# Side-Chain Preferences of a Nanobody Designed Against a ThiS Family Protein

A tyrosine, with its broad ring and polar tip, stands at the head of a short helical stretch in the ThiS family protein of Candidatus Methanoperedenaceae. This protein was the target for a nanobody binder that was mutated in successive rounds, each starting from the best design so far, termed the baseline. All structures and effects on binding were computed from a model's assessment of the interface, and none was measured.

Target sequence: MKVKINYDYSQQALLGKEDEVEVAENTTLGELLAQIDARIIEIGEKKNIDVSGLYMLRNEELGCIVAINKKPPENLLKYKLQNGDEIDIVFGFCGG

Starting nanobody: QVQLVESGGGLVQAGGSLRLSCAASGRTSSIDAMGWFRQAQGKEREFVATIFTINGGPYYTNSVKGRFTISRDDATNTVYLQMNSLKPEDTAIYYCAAFTRGDYTGLFEPSGYDYWGQGTQVTVSS

Computed backbone of the complex, before any changes:
């Protein structure tokens, strides 16, 4: 099944604006985000760039704001993805 | 249509600090990010740091994280690179560059940047 993910502005330099991801049935939001964080780590290693601020999971907990179909996810990271889900990622703004 | 002028380079002893400035003029509204690259003698130009014109980043190459800080003054369209704890390995020509693509692929590569300054020399003596 396919889901669409729209990345936070800060992630777009690594990942692009958006991605369509094919996932197995019963894949959870947490599993998808962990898979993408692994890609972020790999890209950072290949390009020799510090990417530690771009992870979506922090200590296996959600480290960003996530919306699924414009609503917060039910069951957070345990939410089971559905075909055609649209996921939006937003990092918190550090006050200046 | 974008002009970039670097300043602030020079000679400094290891452990010292320098602050580079890059003033942008012209069609600055088209700039999505500004960054710094450096080129040591006999080496290719490499990414150092970049910052978006709105909320996002900054990004650093691993070797400068914790020592260099990139910042932006929107009122003057000026980007700064504060370089602390300088090492002889930081010796290079430092170039300011402007990213205008709207699509952020290539942000960490020289080929992704459309406008460049003339460079400023930074020399770190041991």
């Amino acid at each position: 099944m396919k889901v669409k993910i729209n990345y936070d502005y800060s992630q777009q330099a690594l990942l692009g604006k958006e991605d369509e991801v094919e996932v197995a049935e019963n894949t959870t939001l947490g599993e998808l985000l962990a898979q993408i964080d692994a890609r972020i780590i790999e890209i950072g290693e290949k390009k020799n760039i510090d990417v530690s601020g771009l992870y979506m999971l922090r200590n296996e907990e959600l480290g960003c704001i996530v919306a699924i179909n414009k609503k917060p996810p039910e069951n957070l990271l345990k939410y089971k993805l559905q075909n055609g889900d649209e996921i939006d990622i937003v990092f918190g703004f550090c006050g200046g | 249509q974008v002009q970039l002028v670097e300043s602030g380079g020079g000679l400094v002893q290891a452990g010292g600090s320098l602050r580079l400035s890059c003033a942008a003029s012209g069609r600055t509204s088209s700039i999505d990010a500004m960054g710094w690259f450096r080129q040591a003698q006999g080496k290719e130009r490499e990414f150092v740091a970049t910052i978006f014109t709105i909320n996002g980043g900054p990004y650093y190459t691993n070797s400068v994280k914790g020592r260099f800080t990139i910042s932006r003054d929107d009122a003057t369209n000026t980007v700064y690179l504060q370089m602390n704890s300088l090492k002889p390995e930081d010796t290079a020509i430092y170039y300011c560059a402007a990213f205008t693509r709207g699509d952020y692929t290539g942000l960490f590569e020289p080929s992704g940047y459309d406008y460049w300054g003339q460079g400023t020399q930074v020399t770190v003596s041991s």

Numbering runs sequentially along each chain and follows no antibody scheme. All mutations were in the binder's variable loops, CDR1 to CDR3.

## Round 1

Isoleucine was put in place of Phe52 in CDR2, whose contacts were unknown because the starting design could not be placed reliably. Following this mutation, the binder was predicted to bind more tightly, and it became the baseline. Ile52 made no consistent target contact, so any benefit was probably indirect, perhaps from removing a bulky ring.

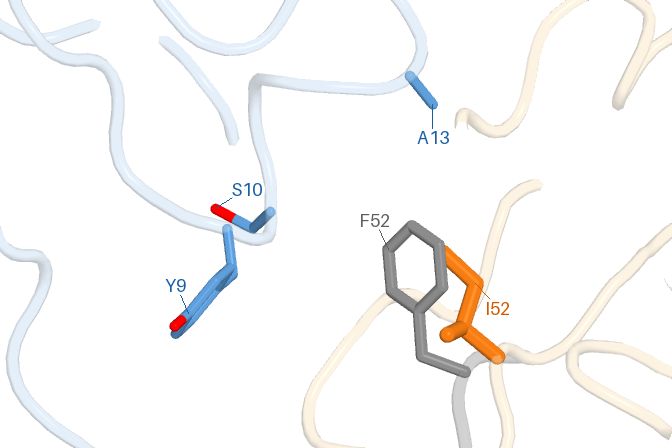
Isoleucine (orange) in place of Phe52 (gray), with target Tyr9, Ser10 and Ala13 (blue). The close-ups each come from a single predicted structure, whose polar contacts are dashed; the text counts only contacts that most of the models share.

## Round 2

Asparagine in place of Tyr59 (CDR2) was paired with serine in place of Glu109 (CDR3). Tyr59 had hydrogen-bonded to the target's Ser10 backbone and lain against its Ala13 and Leu14, while Glu109 grazed target Lys47. Predicted binding afterwards was far weaker. No reliable pose emerged. Losing the tyrosine's more extensive contacts seemed the likelier cause, although neither mutation was tested alone.

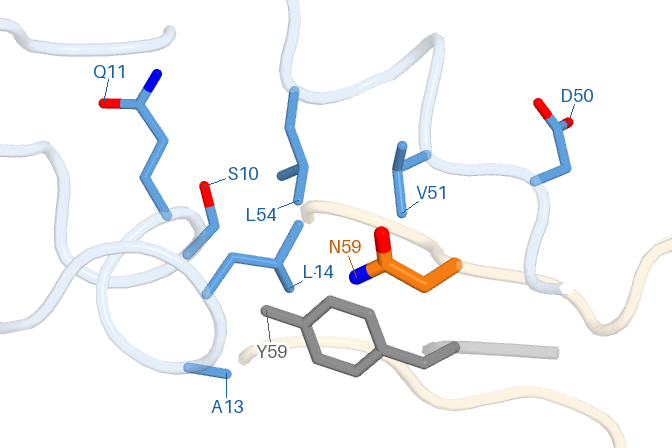
Asparagine in place of Tyr59, with target Ser10, Ala13 and Leu14.

## Round 3

Isoleucine went in place of Phe108, a CDR3 residue resting on the target's nonpolar Ala13, Leu14 and Ile49. This variant was predicted to bind less tightly than the baseline. Its placement became uncertain. Since isoleucine is also hydrophobic, the patch probably favored the reach and flat face of the ring.

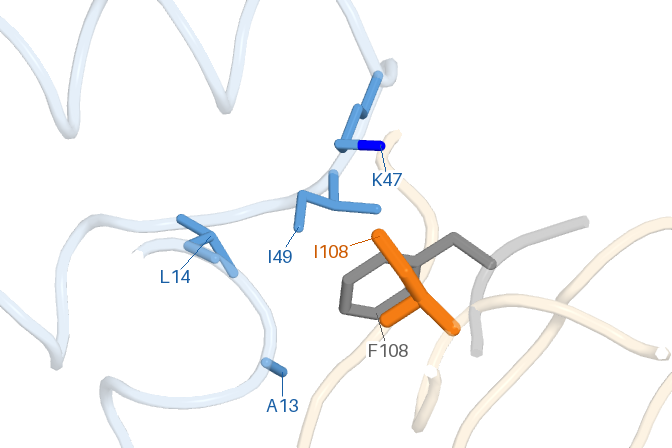
Isoleucine in place of Phe108, with target Ala13, Leu14 and Ile49.

## Round 4

Arginine in place of Gly57 (CDR2) accompanied glutamate in place of Phe99 (CDR3). Neither original residue had touched the target consistently. With both mutations, the binder was expected to bind more tightly, and it became the baseline.

Arg57 lay against target Ser10 and Leu54 and hydrogen-bonded to the Gly53 backbone, while binder Asn55 gained a hydrogen bond to target Ser10. Arginine's long stem and hydrogen-donating tip plausibly suited this mixed surface. Glu99 made no lasting contact, but an indirect contribution could not be excluded.

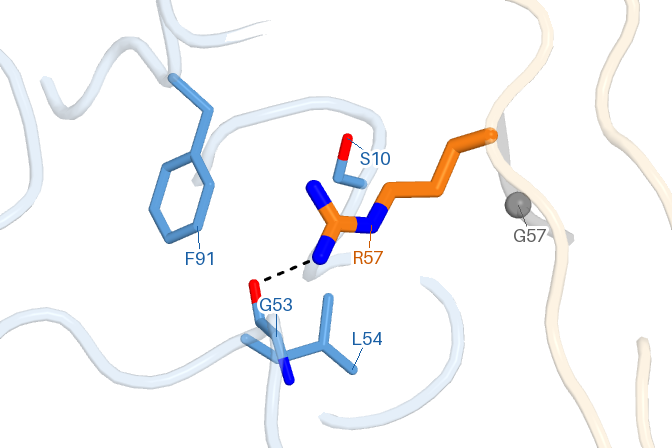
Arginine in place of Gly57, with target Ser10, Gly53 and Leu54.

## Round 5

Glutamate in place of Asn55 (CDR2) was combined with isoleucine in place of Phe108. Asn55 had hydrogen-bonded to target Ser10, and Phe108 had covered the nonpolar patch. Modelled binding after these mutations was far weaker. The complex had no dependable pose. The decline exceeded that seen earlier with Ile108 alone, suggesting that glutamate added its own penalty.

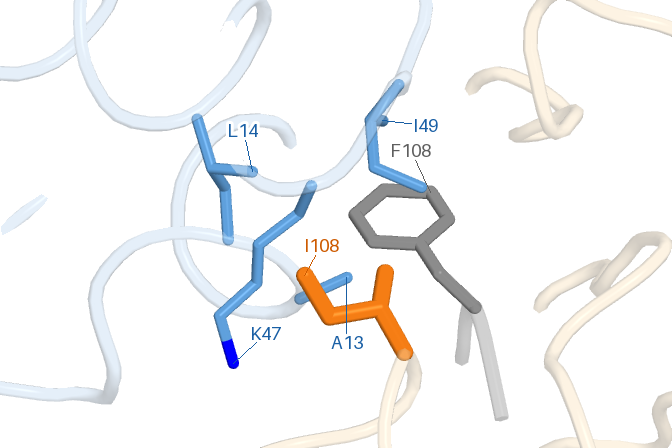
Isoleucine in place of Phe108, with target Ala13, Leu14, Lys47 and Ile49.

## Round 6

CDR3 received proline in place of Thr105, which had brushed target Gln12 and Ala13, and tryptophan in place of Phe108 on the nonpolar patch. The variant was predicted to bind far less tightly than the baseline. It could not be positioned with confidence. Proline may have constrained the loop, or the larger ring may have fitted poorly.

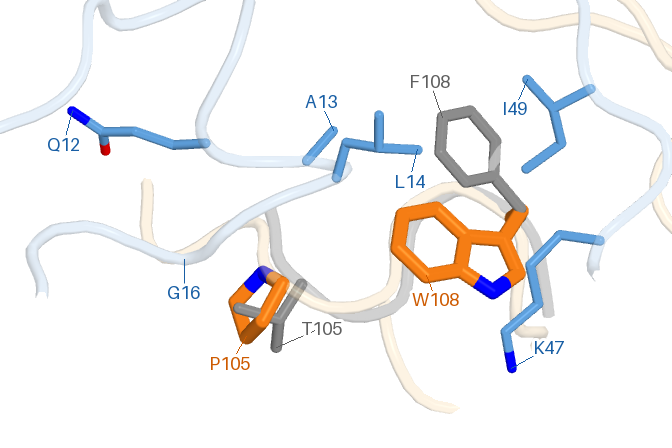
Tryptophan in place of Phe108 and proline in place of Thr105, with target Gln12, Ala13, Leu14 and Ile49.

## Round 7

Aspartate went in place of Pro58, a CDR2 residue without regular contacts, and arginine in place of the patch-covering Phe108. Following these mutations, the binder was expected to bind much less tightly. No trustworthy arrangement was found. Burying a charge against nonpolar side chains would be costly, although the aspartate might also have contributed.

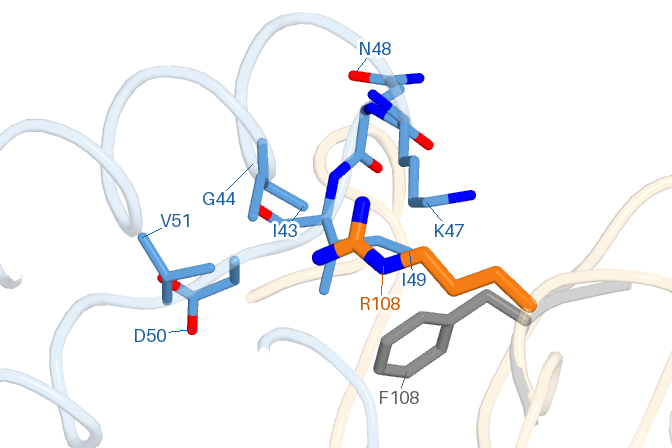
Arginine in place of Phe108, overlaid on the earlier design's pose, with target Lys47, Asn48 and Ile49.

## Round 8

Threonine in place of Arg57 came with arginine in place of Pro58. Of the originals, only Arg57 had engaged the target, at Ser10, Gly53 and Leu54. Predicted binding was about the same, and the baseline was retained. Thr57 touched only target Ser10, Arg58 found no steady partner, and binder Asn55 lost its hydrogen bond. The contacts did not explain this tolerance, though keeping a positive charge in the loop may have helped.

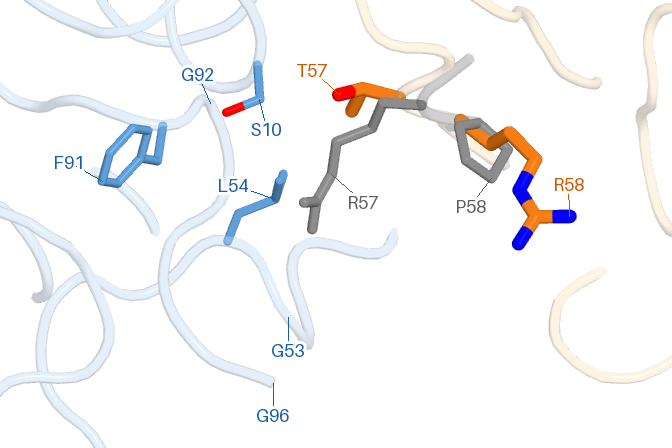
Threonine in place of Arg57 and arginine in place of Pro58, with target Ser10, Gly53 and Leu54.

## Round 9

Serine went in place of Asn55, the hydrogen-bond partner of target Ser10, and leucine in place of the unengaged Pro58. This variant was predicted to bind about as tightly as the baseline and was not adopted. Ser55 kept the bond and met target Tyr9, while Leu58 grazed target Leu54 and several other contacts shifted. A small polar residue apparently sufficed at position 55.

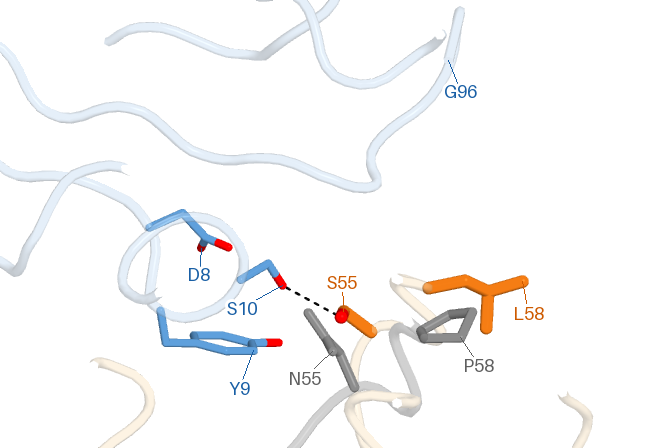
Serine in place of Asn55 and leucine in place of Pro58, with target Tyr9 and Ser10.

## Round 10

Lysine in place of Ile52 was paired with arginine in place of Tyr104 (CDR3). Ile52 had skimmed target Tyr9, while Tyr104 rested on target Tyr9, Gln12 and Ala13. After these mutations, the binder was expected to bind less tightly. Both new residues reached Tyr9, and Arg104 kept Gln12 but missed Ala13. Binder Asn55 also lost its hydrogen bond, and Arg57 left target Leu54, so the cost may have been spread across both loops.

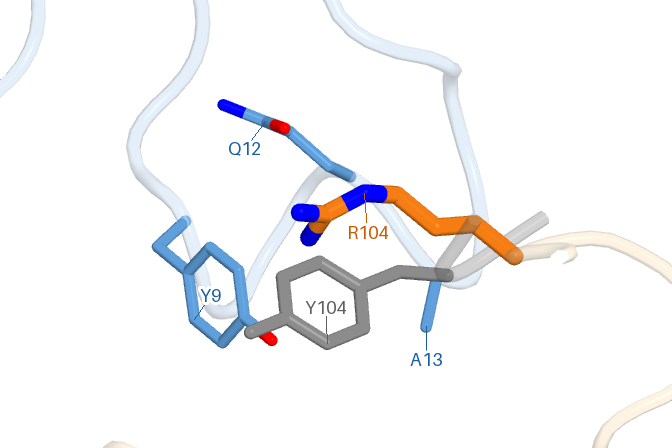
Arginine in place of Tyr104, with target Tyr9, Gln12 and Ala13.

## Round 11

Threonine went in place of Pro58, which lacked a steady partner, and aspartate in place of Tyr59, which had bonded to the target's Ser10 backbone. Computed binding was far weaker. The pose was unresolved, as in round 2. Both results suggested that a short polar side chain could not match tyrosine's reach, although each involved a second mutation.

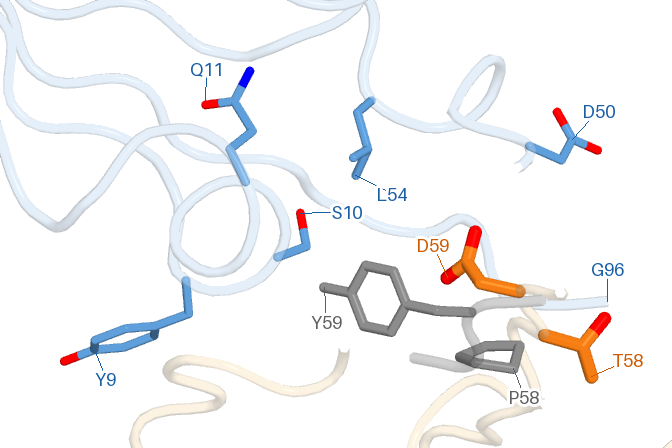
Aspartate in place of Tyr59 and threonine in place of Pro58, with target Ser10, Asp50 and Leu54.

## Round 12

Glycine in place of Asn55 accompanied asparagine in place of Thr105. Asn55 had bonded to target Ser10, and Thr105 had lightly touched target Gln12 and Ala13. The variant was predicted to bind less tightly than the baseline. Gly55 only brushed target Tyr9 and Gly96, and Asn105 held no contact. Unlike serine, glycine offers no side-chain hydrogen bond, which may explain part of the decline.

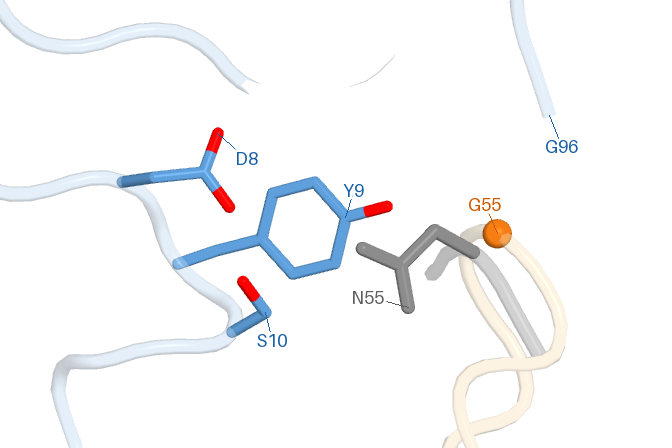
Glycine in place of Asn55, with target Tyr9, Ser10 and Gly96.

## Round 13

Arginine went in place of Ile54 (CDR2), which had leaned on target Tyr9, and tyrosine in place of Phe108 on the nonpolar patch. Following these mutations, the binder was expected to bind less tightly. Both positions kept their partners, but binder Phe47 lost target Ile49 and binder Arg57 lost target Ser10. Binder Asn55 switched its hydrogen bond to target Tyr9, and Tyr104 gained a backbone bond to target Ala13. The added polarity may have shifted the interface unfavorably.

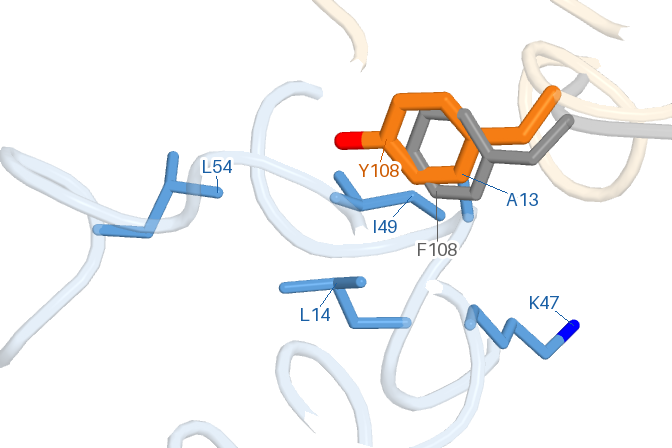
Tyrosine in place of Phe108, with target Ala13, Leu14 and Ile49.

## Round 14

Lysine in place of Arg57 was combined with histidine in place of Phe108. Arg57 had spanned target Ser10, Gly53 and Leu54, while Phe108 occupied the patch. Modelled binding afterwards was much weaker. No convincing pose remained. Lysine lacks arginine's branched hydrogen-bonding tip, and histidine is smaller and more polar than phenylalanine, so either could have been responsible.

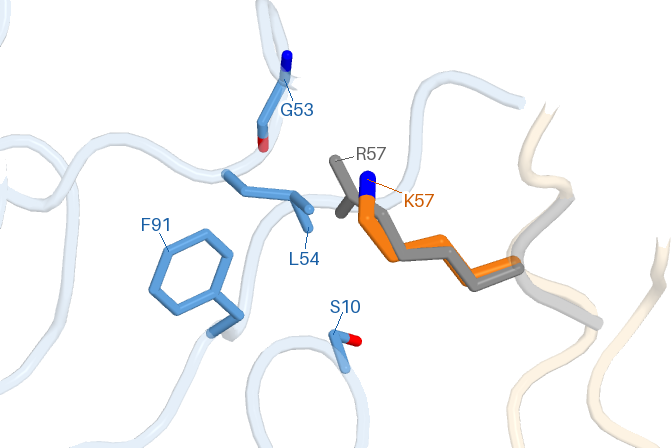
Lysine in place of Arg57, overlaid on the earlier design's pose, with target Ser10, Gly53 and Leu54.

## Round 15

Valine went in place of Ile54, against target Tyr9, and tryptophan in place of Phe108, against the patch. This variant was predicted to bind far less tightly than the baseline. Its orientation was uncertain. Tryptophan was shared with round 6, which pointed to excess bulk at position 108 without isolating it.

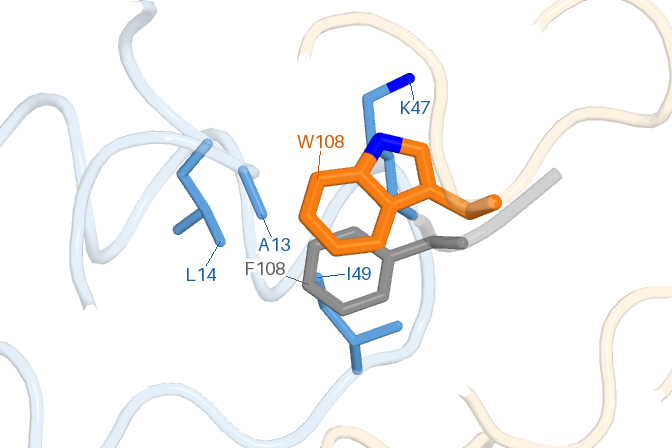
Tryptophan in place of Phe108, with target Ala13, Leu14 and Ile49.

## Round 16

Aspartate in place of Ile52 came with tyrosine in place of Leu107 (CDR3). The originals had grazed target Tyr9 and Ala13, respectively. With these mutations, the binder was expected to bind far less tightly. Asp52 met target Tyr9, while Tyr107 hydrogen-bonded to it and rested on Ala13. However, binder Phe47 lost target Ile49, and Asn55 lost its bond to target Ser10. These losses, or the cost of shielding a carboxylate from water, may have outweighed the new contacts.

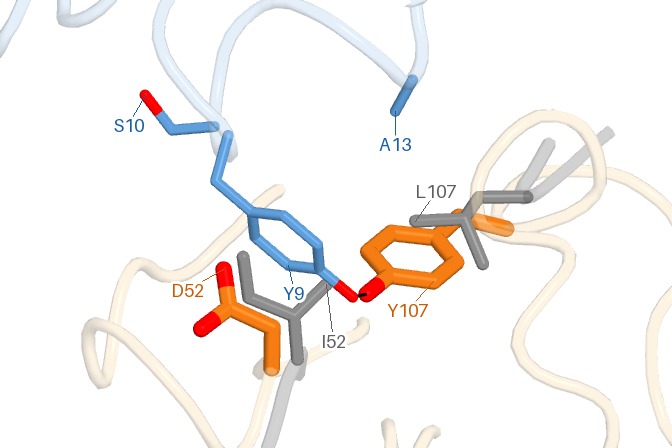
Tyrosine in place of Leu107 and aspartate in place of Ile52, with target Tyr9, Ser10 and Ala13.

## Round 17

Phenylalanine went in place of Ser29 (CDR1) and leucine in place of Gly106 (CDR3), neither of which had contacted the target consistently. Predicted binding was stronger, and both mutations entered the baseline.

Neither new side chain engaged the target steadily. Elsewhere in the binder, Arg57 gained a hydrogen bond to target Ser10, Thr105 settled against target Gln12, and Tyr104 exchanged its packing against target Ala13 for a bond between their backbones. Replacing a flexible glycine may have steadied CDR3, but the two contributions were not separated.

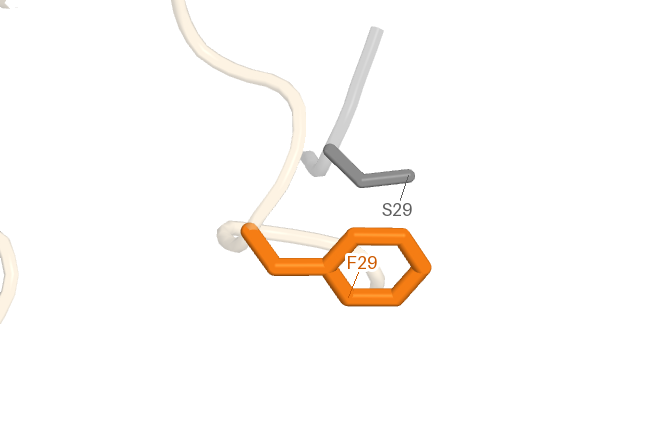
Phenylalanine in place of Ser29, with no target residue near enough to draw.

## Round 18

Glutamate was put in place of Arg57, which had hydrogen-bonded to target Ser10 and Gly53 and lain against Ser10 and Leu54. The variant was predicted to bind far less tightly than the baseline. Glu57 merely skimmed these residues and target Phe91. Being shorter, negatively charged and unable to donate a hydrogen bond to a backbone carbonyl, glutamate probably matched this site poorly.

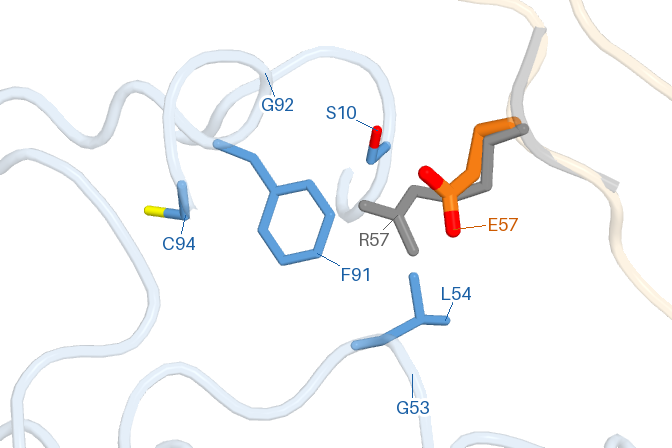
Glutamate in place of Arg57, with target Ser10, Gly53, Leu54 and Phe91.

## Round 19

Serine was restored in place of the noncontacting Phe29, and histidine went in place of Arg57, the partner of target Ser10, Gly53 and Leu54. Following these mutations, the binder was expected to bind less tightly. His57 touched the same residues without hydrogen bonds. CDR3 lost its backbone bond to target Ala13 and its packing against Gln12 and Gly16, although binder Tyr59 and Tyr104 now rested on Ala13. The missing bonds offered a plausible explanation, but the reversion might also have mattered.

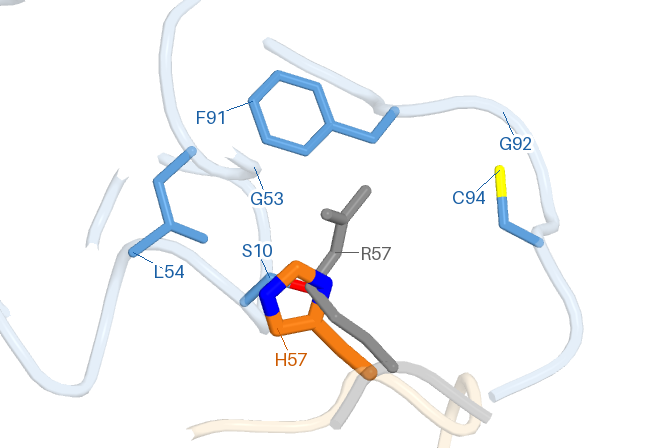
Histidine in place of Arg57, with target Ser10, Gly53 and Leu54.

## The resulting design and the target's preferences

The best design came from round 17 and carried the new residues Phe29, Ile52, Arg57, Glu99 and Leu106. It was predicted to bind far more tightly than the start, with moderate confidence in its interface.

Final sequence: QVQLVESGGGLVQAGGSLRLSCAASGRTFSIDAMGWFRQAQGKEREFVATIITINGRPYYTNSVKGRFTISRDDATNTVYLQMNSLKPEDTAIYYCAAETRGDYTLLFEPSGYDYWGQGTQVTVSS

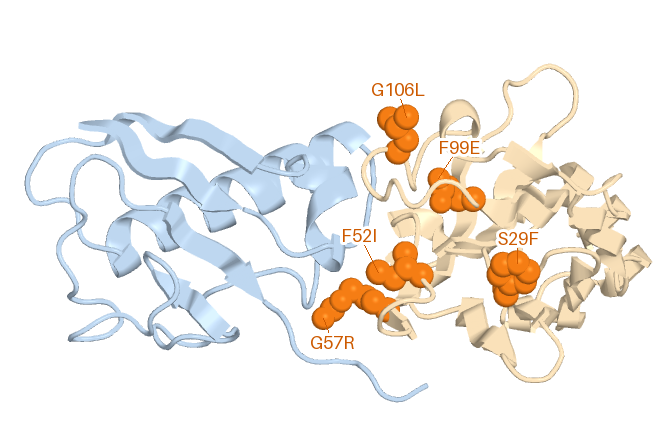
The final complex, with the target pale blue, the binder pale orange and side chains differing from the start as orange spheres.

The predictions favored phenylalanine at binder position 108, against target Ala13, Leu14 and Ile49. Every variant replacing it fared worse, although only isoleucine was tested alone. Around target Ser10, they favored a small hydrogen-bonding residue at 55, arginine at 57 and tyrosine at 59, with threonine at 57 tolerated alongside arginine at 58. Binder Ile54 and Tyr104 lay against target Tyr9, while Thr105 and Leu107 met target Gln12 and Ala13, respectively. In the unmutated framework, Phe47, Tyr60, Thr61 and Asn62 held the target's Asn48 to Asp50 loop, and Lys65 formed a salt bridge with Asp50.

The predictions disfavored glutamate at 57 and, on the evidence of paired mutations, charges at 52, short polar residues at 59, and bulkier or more polar residues at 108. Overall, they favored closely fitting nonpolar side chains on the target's hydrophobic patch, supported by hydrogen-bond donors able to reach its Ser10 and exposed backbone.